# Reading an acidic, tryptophan-rich site: an antibody against Immunity protein 7

How does a binder hold a surface that is both greasy and negatively charged? The target is Immunity protein 7 from Micromonosporaceae. The site studied here sets tryptophans (Trp52, Trp57, Trp118) and Leu36 among acids (Asp2, Glu4, Asp38, Asp59, Asp61, Asp72). The greasy patches call for snug, nonpolar contact; the acids call for positive charge or hydrogen bonds. A side chain that serves one may fail its neighbour.

The binder is an antibody Fv, with a heavy chain (VH) and a light chain (VL). Structures and outcomes alike are computed, not measured: a structure prediction model expects these effects, and real binding may differ.

Target: MDREFLIGAAEPDGKPDLAELVRDLTEVLGFELAELPDQEMFHGGDDTGHAWLKPGWRDPDEPYPSHPYQLDIAYPSGPELPYLNGLFDRLHALGRYRLIMLINGDCVRSTHFPCDEW

Starting design: VH: QVQLQQSGPGLVKPSQTLSLTCAISGDSVSSSSAYWNWIRQSPSRGLEWLGRIIYRRSWYNDYALSVKSRITINPDTSKNQFSLQLNSVTPEDTAVYYCARAGTSTPEPFYIWGQGTLVTVSS VL: DIQMTQSPSSLSASVGDRVTITCRASQTIYIFLAWYQQKPGKAPKLLIYAASILQSGVPSRFSGSGSGTDFTLTISSLQPEDFATYYCQQDYRGYTFGQGTKVEIK

Predicted starting complex, target first:
Amino acid sequence: MDREFLIGAAEPDGKPDLAELVRDLTEVLGFELAELPDQEMFHGGDDTGHAWLKPGWRDPDEPYPSHPYQLDIAYPSGPELPYLNGLFDRLHALGRYRLIMLINGDCVRSTHFPCDEW
Amino acid sequence: QVQLQQSGPGLVKPSQTLSLTCAISGDSVSSSSAYWNWIRQSPSRGLEWLGRIIYRRSWYNDYALSVKSRITINPDTSKNQFSLQLNSVTPEDTAVYYCARAGTSTPEPFYIWGQGTLVTVSS
Amino acid sequence: DIQMTQSPSSLSASVGDRVTITCRASQTIYIFLAWYQQKPGKAPKLLIYAASILQSGVPSRFSGSGSGTDFTLTISSLQPEDFATYYCQQDYRGYTFGQGTKVEIK
């Protein structure tokens, strides 16, 4: 079961500052993300779930160029959709990001890229 | 409910090409949320991942270094299938071959498998 | 390559026993560890991923623990359908499987 966020900078032509994104995700998720030494990846988790932040898919067609990071979420149990919607809302409220929420590869919510174009 | 059904010959002569097909039901081979994998199992080598393909606006593949010079994995969207071709086989390629589905999220476990096809490489 | 070594290679147990199988990685794989069950003539079946997360539809008597290099699969009360071979698999760097642990009826 795949729960993914595609993340980019809200400003045109902007790539998110990775250090800032990691700090924002730490605050929103409620646990720290630590870099995995020989991967381009951050990982964190607690008893509520796990998250991985990694470079997004490298494809020349939108929405991949404008959303260069991928956040993956795994839960051991509980109500997934309310949590994911809350995470989306908190990240969006920061005003710095464009977001696509994917559930099993289907666009469920998006701030900039219309889901019906997915 | 996703299901994988394999087909192909069970006997291949040395130096020839091993060819297997995996038919998908309940999902699309061009789903952007799935890696389509080939894995083999033999008594001497155990379970070995061979390679995978995915469609993300175009087709991408990754192959294990041990077979990279001999392997090809192709989709067939009209039949909703993907295939394995392994060139220049030797008796060391004798194994049960499995196709398998994984997601695109980290981690990427193989949560759906085909039934397996025993391929014997012998003169 | 990251090598995965399982212990024991085989064990005999009775229905109701607590069974523990270990898996050791040649270097840290953090929590990038999955467990599979395989019965004769069948494909492997995913039990656990990310070291401890139970796959949907897997009975709660199965549990996984560990991080880094040492991992454990536990079956709290062995059932008749649990006699099988169990494999660990890392996906931190590439994909590597352990050699398997056969659980047999005593």

Residues are numbered sequentially along each chain, not by an antibody scheme. Each trial changes the current lead, which at first is the starting design.

## The light-chain edge: Leu36 to Gln39

Can a branched aliphatic side chain replace an aromatic one beside Leu36 and Pro37? The mutation is VL Y30I, in CDR-L1. In the starting design, Tyr30 rests against both of these target residues.

Result: Y30I scores below the current lead, which stays as it was. Ile30 still touches Leu36 and Pro37, but some contacts elsewhere disappear, including VL Phe32 against the target's Met41. A likely reason is that isoleucine lacks the broad, flat ring that tyrosine lays on this nonpolar patch.

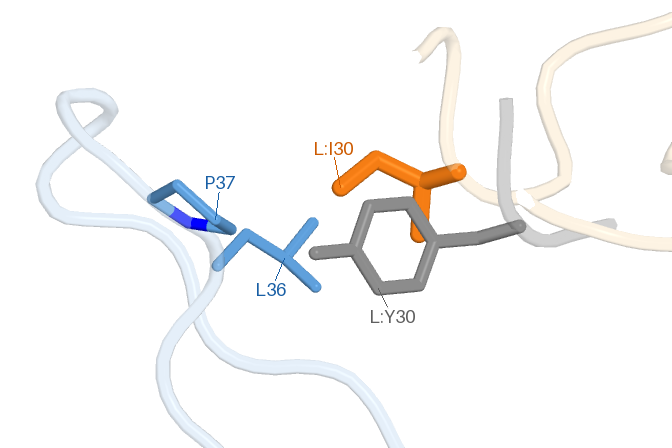
VL Y30I near target residues Leu36 and Pro37, with the old side chain in gray, the new one in orange and the target's residues in blue. Each close-up shows one of several predicted models, with close polar atoms joined by dashes; only those that persist from model to model count as bonds in the text.

Does the neighbouring CDR-L3 loop need its tyrosine? The mutation is VL Y92N. Tyr92 lies against Leu36, Asp38 and Gln39, hydrogen-bonds to Asp38, and makes a backbone hydrogen bond to Gln39.

Result: Y92N is predicted to bind about as well as the current lead, so it is not carried forward. Asn92 keeps only a hydrogen bond to Gln39. VL Ile53 picks up a contact with His50 while VL Ile31 loses its own. Asparagine's polar side chain suits Gln39, but the contacts alone don't explain why so much lost surface costs so little.

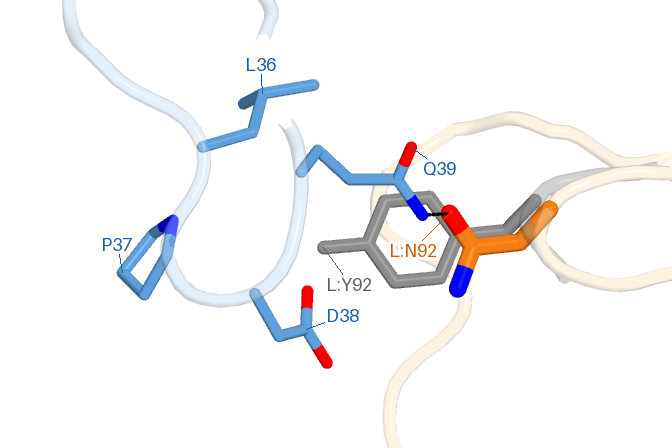
VL Y92N near target residues Leu36, Pro37, Asp38 and Gln39.

What if the charge facing Asp38 is reversed? The mutation is VL R93E, next door in CDR-L3. Arg93 forms a salt bridge with Asp38.

Result: R93E underperforms the current lead in silico, and the lead is unchanged. Glu93 finds no steady partner on the target. The probable cause is simple: two negative charges repel, so the salt bridge cannot survive.

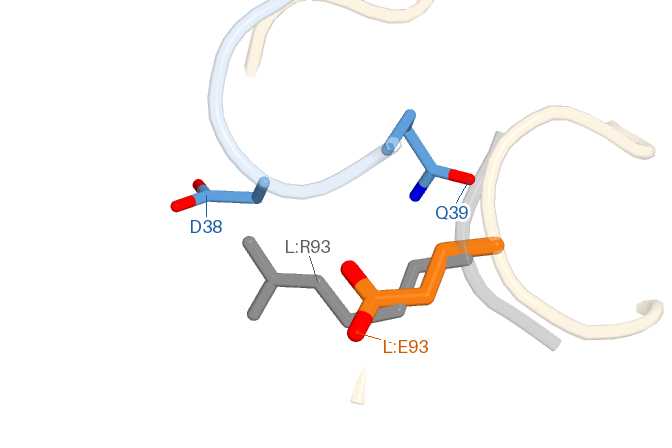
VL R93E near target residues Asp38 and Gln39.

## The heavy-chain centre: Trp57, Asp72 and Asp2

How much rests on the tyrosine beside Trp57? The mutation is VH Y60G, in CDR-H2. Tyr60 lies against Trp57 and hydrogen-bonds to Asp59.

Result: predicted affinity drops sharply, and the current lead stands. Gly60 has no steady contact with the target, and VH Tyr35 also loses its place against Trp57. Glycine has no side chain to cover a tryptophan, which probably accounts for much of the loss.

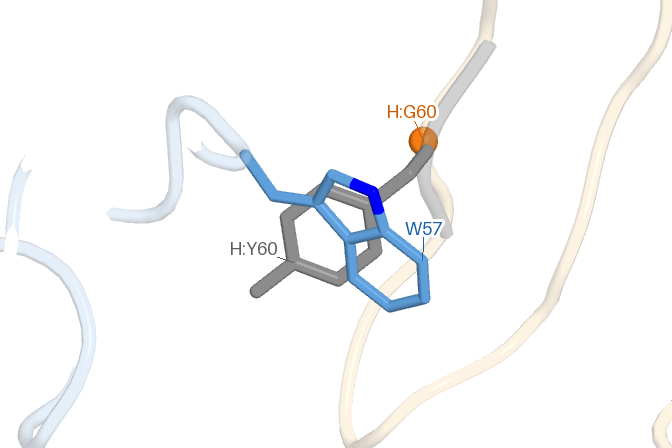
VH Y60G near target residue Trp57, with the old binder laid onto the new pose.

Can a rigid, nonpolar residue take over in the middle of CDR-H3? The mutation is VH T106P. Thr106 touches Met41, Trp52 and Asp72, hydrogen-bonds to Lys54 and Asp72, and adds a backbone hydrogen bond to Asp72.

Result: T106P scores far below the current lead, which is kept. The model cannot place this part of the interface with confidence, so the new contacts can't be read. Proline does lack threonine's hydroxyl, and losing that polar group beside Lys54 and Asp72 is a plausible part of the problem.

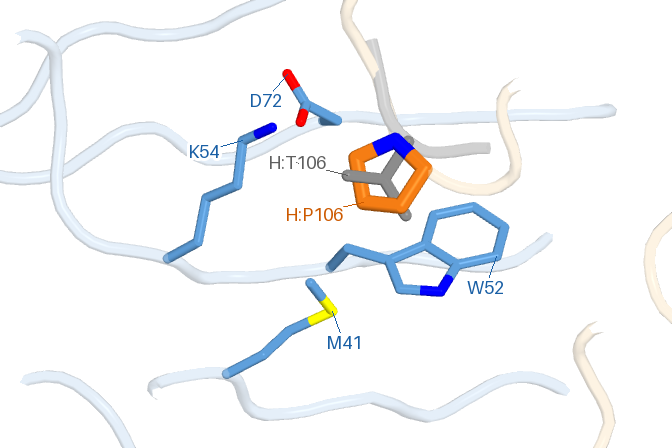
VH T106P near target residues Met41, Trp52, Lys54 and Asp72.

Is there room for a longer polar side chain one position earlier? The mutation is VH S105N. Ser105 sits against Asp2 and Asp72 and hydrogen-bonds to Asp2 and Glu4.

Result: S105N is expected to reduce affinity by a wide margin, and the lead does not change. Asn105 still touches Asp2 and Asp72, but its hydrogen bonds now go to the backbone of Arg3 and Ile73 instead of to the acids. Asparagine is bulkier than serine, and this spot may favor a small side chain.

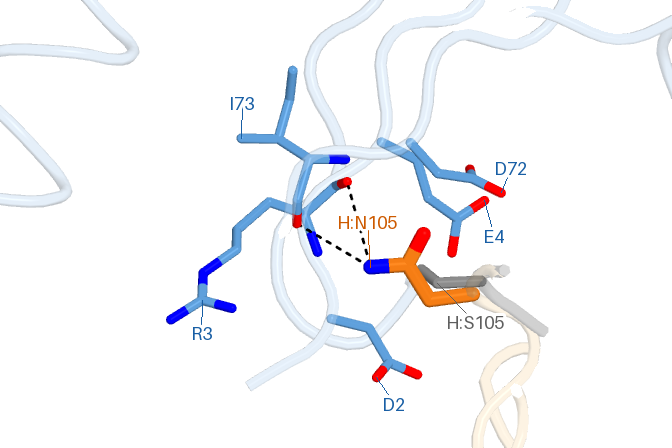
VH S105N near target residues Asp2, Arg3, Glu4, Asp72 and Ile73.

## The light chain again: the histidines and Asp38

Would a longer, more flexible nonpolar side chain suit the two target histidines? The mutation is VL I31M, in CDR-L1. Ile31 touches His43 and His50.

Result: I31M scores level with the current lead and is not adopted. Met31 keeps His43, swaps His50 for Trp52, and Tyr92 loses its contact with Leu36. One nonpolar side chain replaces another, which fits the small net effect.

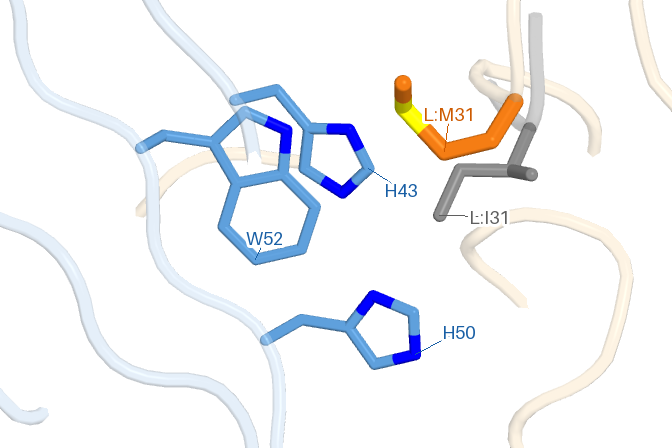
VL I31M near target residues His43, His50 and Trp52.

If reversing the charge at Asp38 is one test, what does simply removing it do? The mutation is VL R93G, which takes away Arg93 and its salt bridge with Asp38.

Result: R93G ranks below the current lead in predicted affinity, so Arg93 stays. Gly93 has only slight contact with Gln39, and VH Ser105 loses its hydrogen bonds to Asp2 and Glu4. Neither glycine nor glutamate can offer Asp38 a positive charge, which likely explains why both fall short.

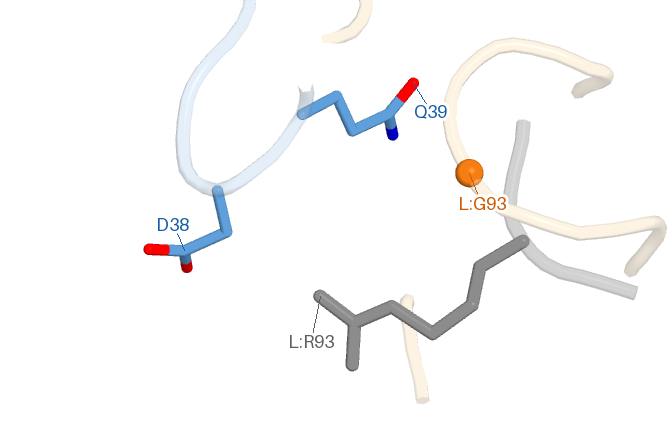
VL R93G near target residues Asp38 and Gln39.

## Heavy-chain loops: arginines among the acids

With Asp72 so close, could a positive charge replace the threonine in CDR-H3? The mutation is VH T106R. Thr106 holds Lys54 and Asp72 through hydrogen bonds and also touches Met41 and Trp52.

Result: T106R underperforms in silico, and the current lead remains. Arg106 keeps contact with Trp52 but gains no salt bridge with Asp72, and the whole binder shifts its pose. Arginine is much larger than threonine and shares its positive charge with nearby Lys54, so both size and charge may count against it.

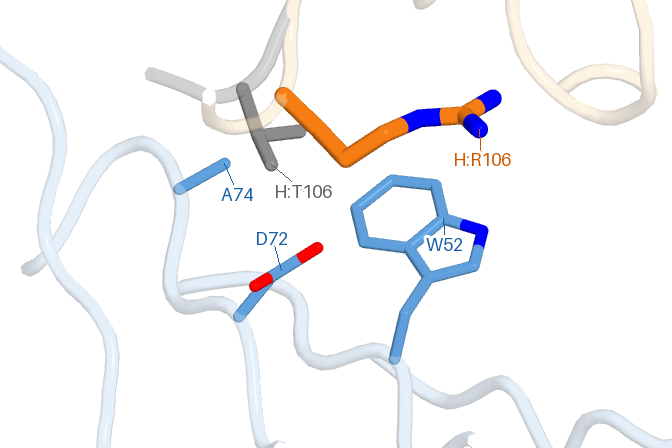
VH T106R near target residues Trp52, Asp72 and Ala74, with the old binder laid onto the new pose.

Could arginine do better at the CDR-H2 position between Trp57 and Asp59? The mutation is VH Y60R, replacing the Tyr60 that lies against Trp57 and hydrogen-bonds to Asp59.

Result: Y60R is expected to weaken binding, and it is not kept. Arg60 stays against Trp57 and does form a salt bridge with Asp59, yet Ser105 loses its hydrogen bonds to Asp2 and Glu4. Arginine lacks an aromatic ring, and the new salt bridge apparently doesn't make up for it.

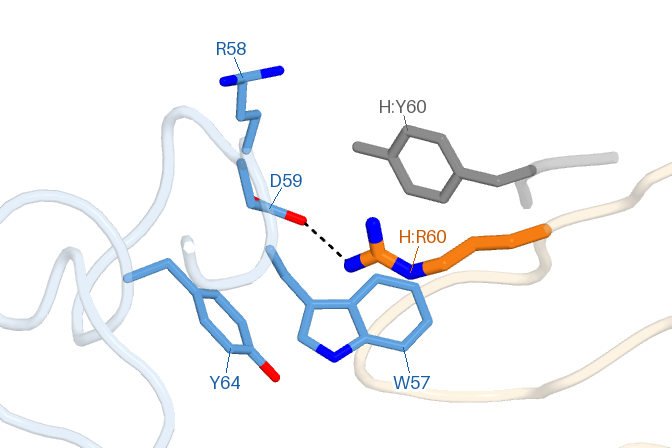
VH Y60R near target residues Trp57, Arg58, Asp59 and Tyr64.

## CDR-H1 and CDR-H2: Asn104 and the Trp57 patch

What happens when a small polar residue in CDR-H1 becomes a large aromatic one? The mutation is VH S33F. Ser33 touches Asn104 and hydrogen-bonds to its backbone.

Result: S33F outperforms the current lead in silico and becomes the new one. Phe33 reaches Leu102, Gly105 and Trp118, while VH Arg57 gains salt bridges with Asp59 and Asp61. There are costs: Tyr35 and Ile54 leave Trp57, and VH Arg56 loses its salt bridge with Glu4. The gain probably comes from a nonpolar ring meeting nonpolar leucine and tryptophan.

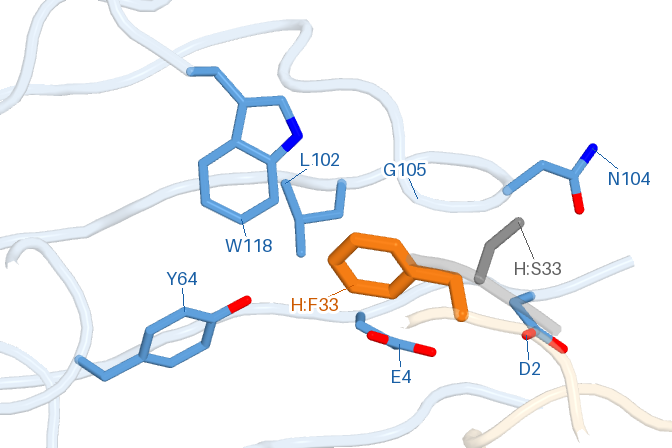
VH S33F near target residues Asp2, Glu4, Tyr64, Leu102, Asn104, Gly105 and Trp118.

With S33F in place, does Arg56 still suit its position in CDR-H2? The mutation is VH R56H. In this lead, Arg56 touches Trp57 but no longer pairs with Glu4.

Result: predicted affinity increases, and the current lead now carries both S33F and R56H. His56 lies against Trp57, Asp59 and Tyr64 and hydrogen-bonds to Asp59, while Ile54 regains Trp57. Histidine combines an aromatic ring with polar nitrogens, which plausibly suits a spot with both aromatic and acidic neighbours.

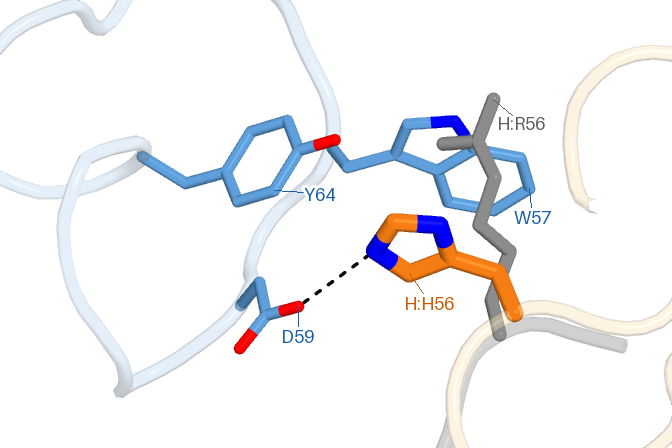
VH R56H near target residues Trp57, Asp59 and Tyr64.

## The light-chain edge, with the new heavy chain

Would a positive charge work beside Leu36 and Pro37? The mutation is VL Y30R, replacing the Tyr30 that rests against both.

Result: Y30R scores far below the current lead, which is unchanged. Arg30 keeps Leu36 but loses Pro37, and Tyr92 drops its hydrogen bond to the Pro37 backbone. A charged side chain has little to gain from a nonpolar patch, and the aromatic ring is gone as well.

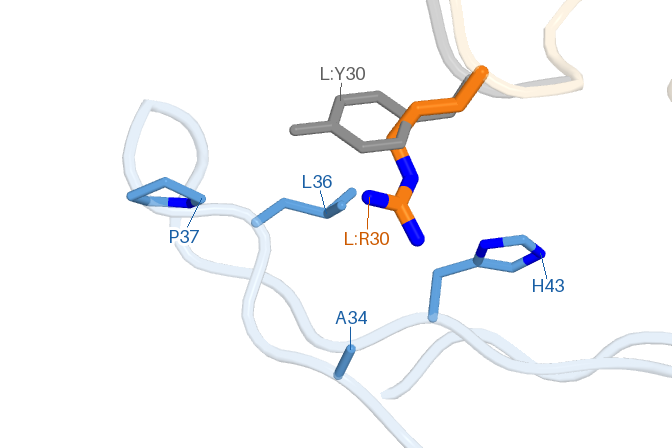
VL Y30R near target residues Ala34, Leu36, Pro37 and His43.

Does Tyr30 need its hydroxyl, or just its ring? The mutation is VL Y30F, which removes the hydroxyl and leaves the ring to face Leu36 and Pro37.

Result: Y30F is predicted to be on a par with the current lead, so the tyrosine stays. Phe30 touches the same two residues. The hydroxyl seems to matter little here, as expected if the ring does most of the work.

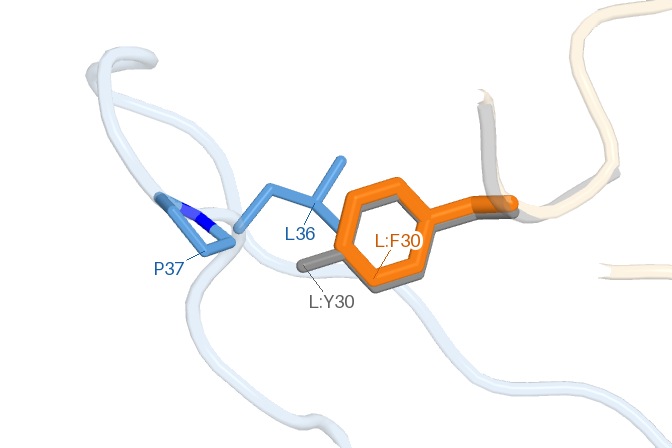
VL Y30F near target residues Leu36 and Pro37.

Does asparagine at VL position 92 behave the same way in this new background? The mutation is again Y92N. Tyr92 now touches Leu36 and Gln39, hydrogen-bonds to the backbone of Pro37, and keeps its backbone hydrogen bond to Gln39.

Result: this time Y92N scores below the current lead, and it is rejected. Asn92 holds Gln39 through both backbone and side chain but gives up Leu36 and Pro37. Asparagine is smaller and more polar, a poor match for Leu36. Why the cost shows here and not earlier is unclear from the contacts.

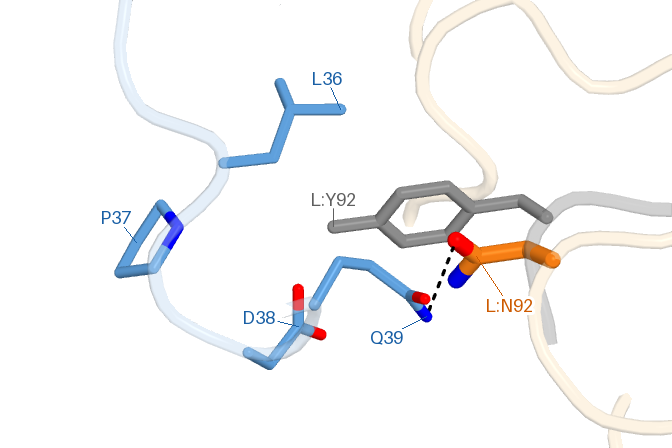
VL Y92N in the newer lead, near target residues Leu36, Pro37, Asp38 and Gln39.

## CDR-H3 beside Asp2 and Asp72

If asparagine tests a larger side chain at VH position 105, what does having none do? The mutation is VH S105G. Ser105 sits against Asp2 and Asp72.

Result: S105G is expected to reduce affinity, and Ser105 remains. Gly105 makes only faint contact with Glu4, Lys54, Gln70 and Asp72, and VH Thr104 loses its hydrogen bond to Glu4. Glycine probably leaves too little to fill the space, just as asparagine may bring too much.

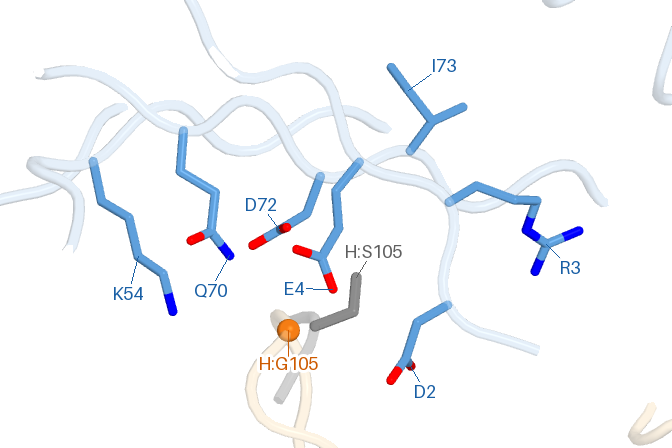
VH S105G near target residues Asp2, Arg3, Glu4, Lys54, Gln70, Asp72 and Ile73.

## CDR-L3 beside Leu36

If polar asparagine is one substitute for Tyr92, how does a nonpolar one fare? The mutation is VL Y92I, replacing the tyrosine that touches Leu36 and Gln39 and hydrogen-bonds to both Pro37 and Gln39.

Result: Y92I ranks below the current lead in predicted affinity and is not carried forward. Ile92 touches only Gln39, and both hydrogen bonds are gone. Isoleucine is nonpolar but has neither tyrosine's ring nor its hydroxyl, so it probably cannot play both parts.

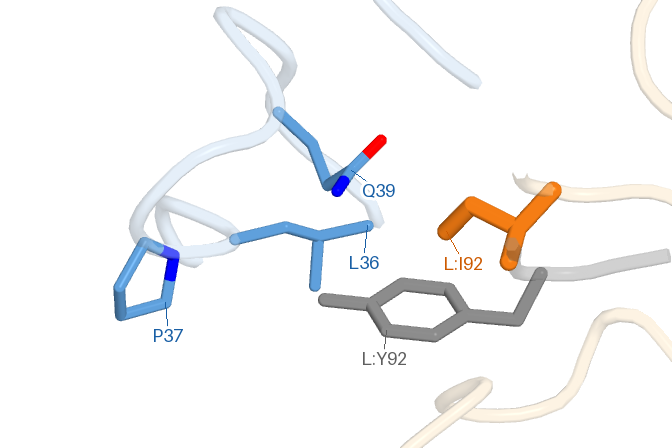
VL Y92I near target residues Leu36, Pro37 and Gln39.

## The best design and what this target wants

The best design overall is the starting antibody with two VH mutations, S33F and R56H. It scores far above the start in predicted affinity.

Final design: VH: QVQLQQSGPGLVKPSQTLSLTCAISGDSVSSSFAYWNWIRQSPSRGLEWLGRIIYHRSWYNDYALSVKSRITINPDTSKNQFSLQLNSVTPEDTAVYYCARAGTSTPEPFYIWGQGTLVTVSS VL: DIQMTQSPSSLSASVGDRVTITCRASQTIYIFLAWYQQKPGKAPKLLIYAASILQSGVPSRFSGSGSGTDFTLTISSLQPEDFATYYCQQDYRGYTFGQGTKVEIK

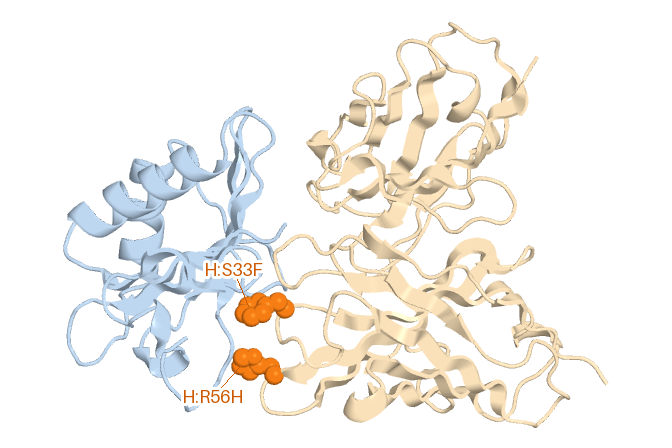
The whole final complex, with the target in pale blue, the binder in pale orange and the side chains that differ from the start as orange spheres.

The predictions favor aromatic side chains wherever the target shows a nonpolar patch. On the heavy chain, Phe33 serves Leu102 and Trp118, and Tyr60 serves Trp57; at position 60, glycine is far worse, and arginine is worse even with a salt bridge to Asp59. His56 adds a ring that can also hydrogen-bond to Asp59, though it was tried only after S33F had changed its surroundings. On the light chain, position 30 wants a ring against Leu36 and Pro37: phenylalanine matches tyrosine, while isoleucine and especially arginine fall behind. Tyr92 is favored in the final background, but the neutral early result with asparagine makes that lesson less firm.

The acids want matching partners, each of the right size. Arg93 answers Asp38 with a positive charge, and neither glycine nor glutamate replaces it. In CDR-H3, the predictions favor small polar residues: Ser105 beside Asp2 and Asp72, and Thr106 between Lys54 and Asp72. VL position 31 looks more forgiving, since isoleucine and methionine score alike.

What to avoid, then, is a negative charge facing Asp38, glycine where a side chain fills space, and bulk or proline in the middle of CDR-H3. Nor should arginine be added just because an acid is near: at VH positions 60 and 106, the predictions count it a loss.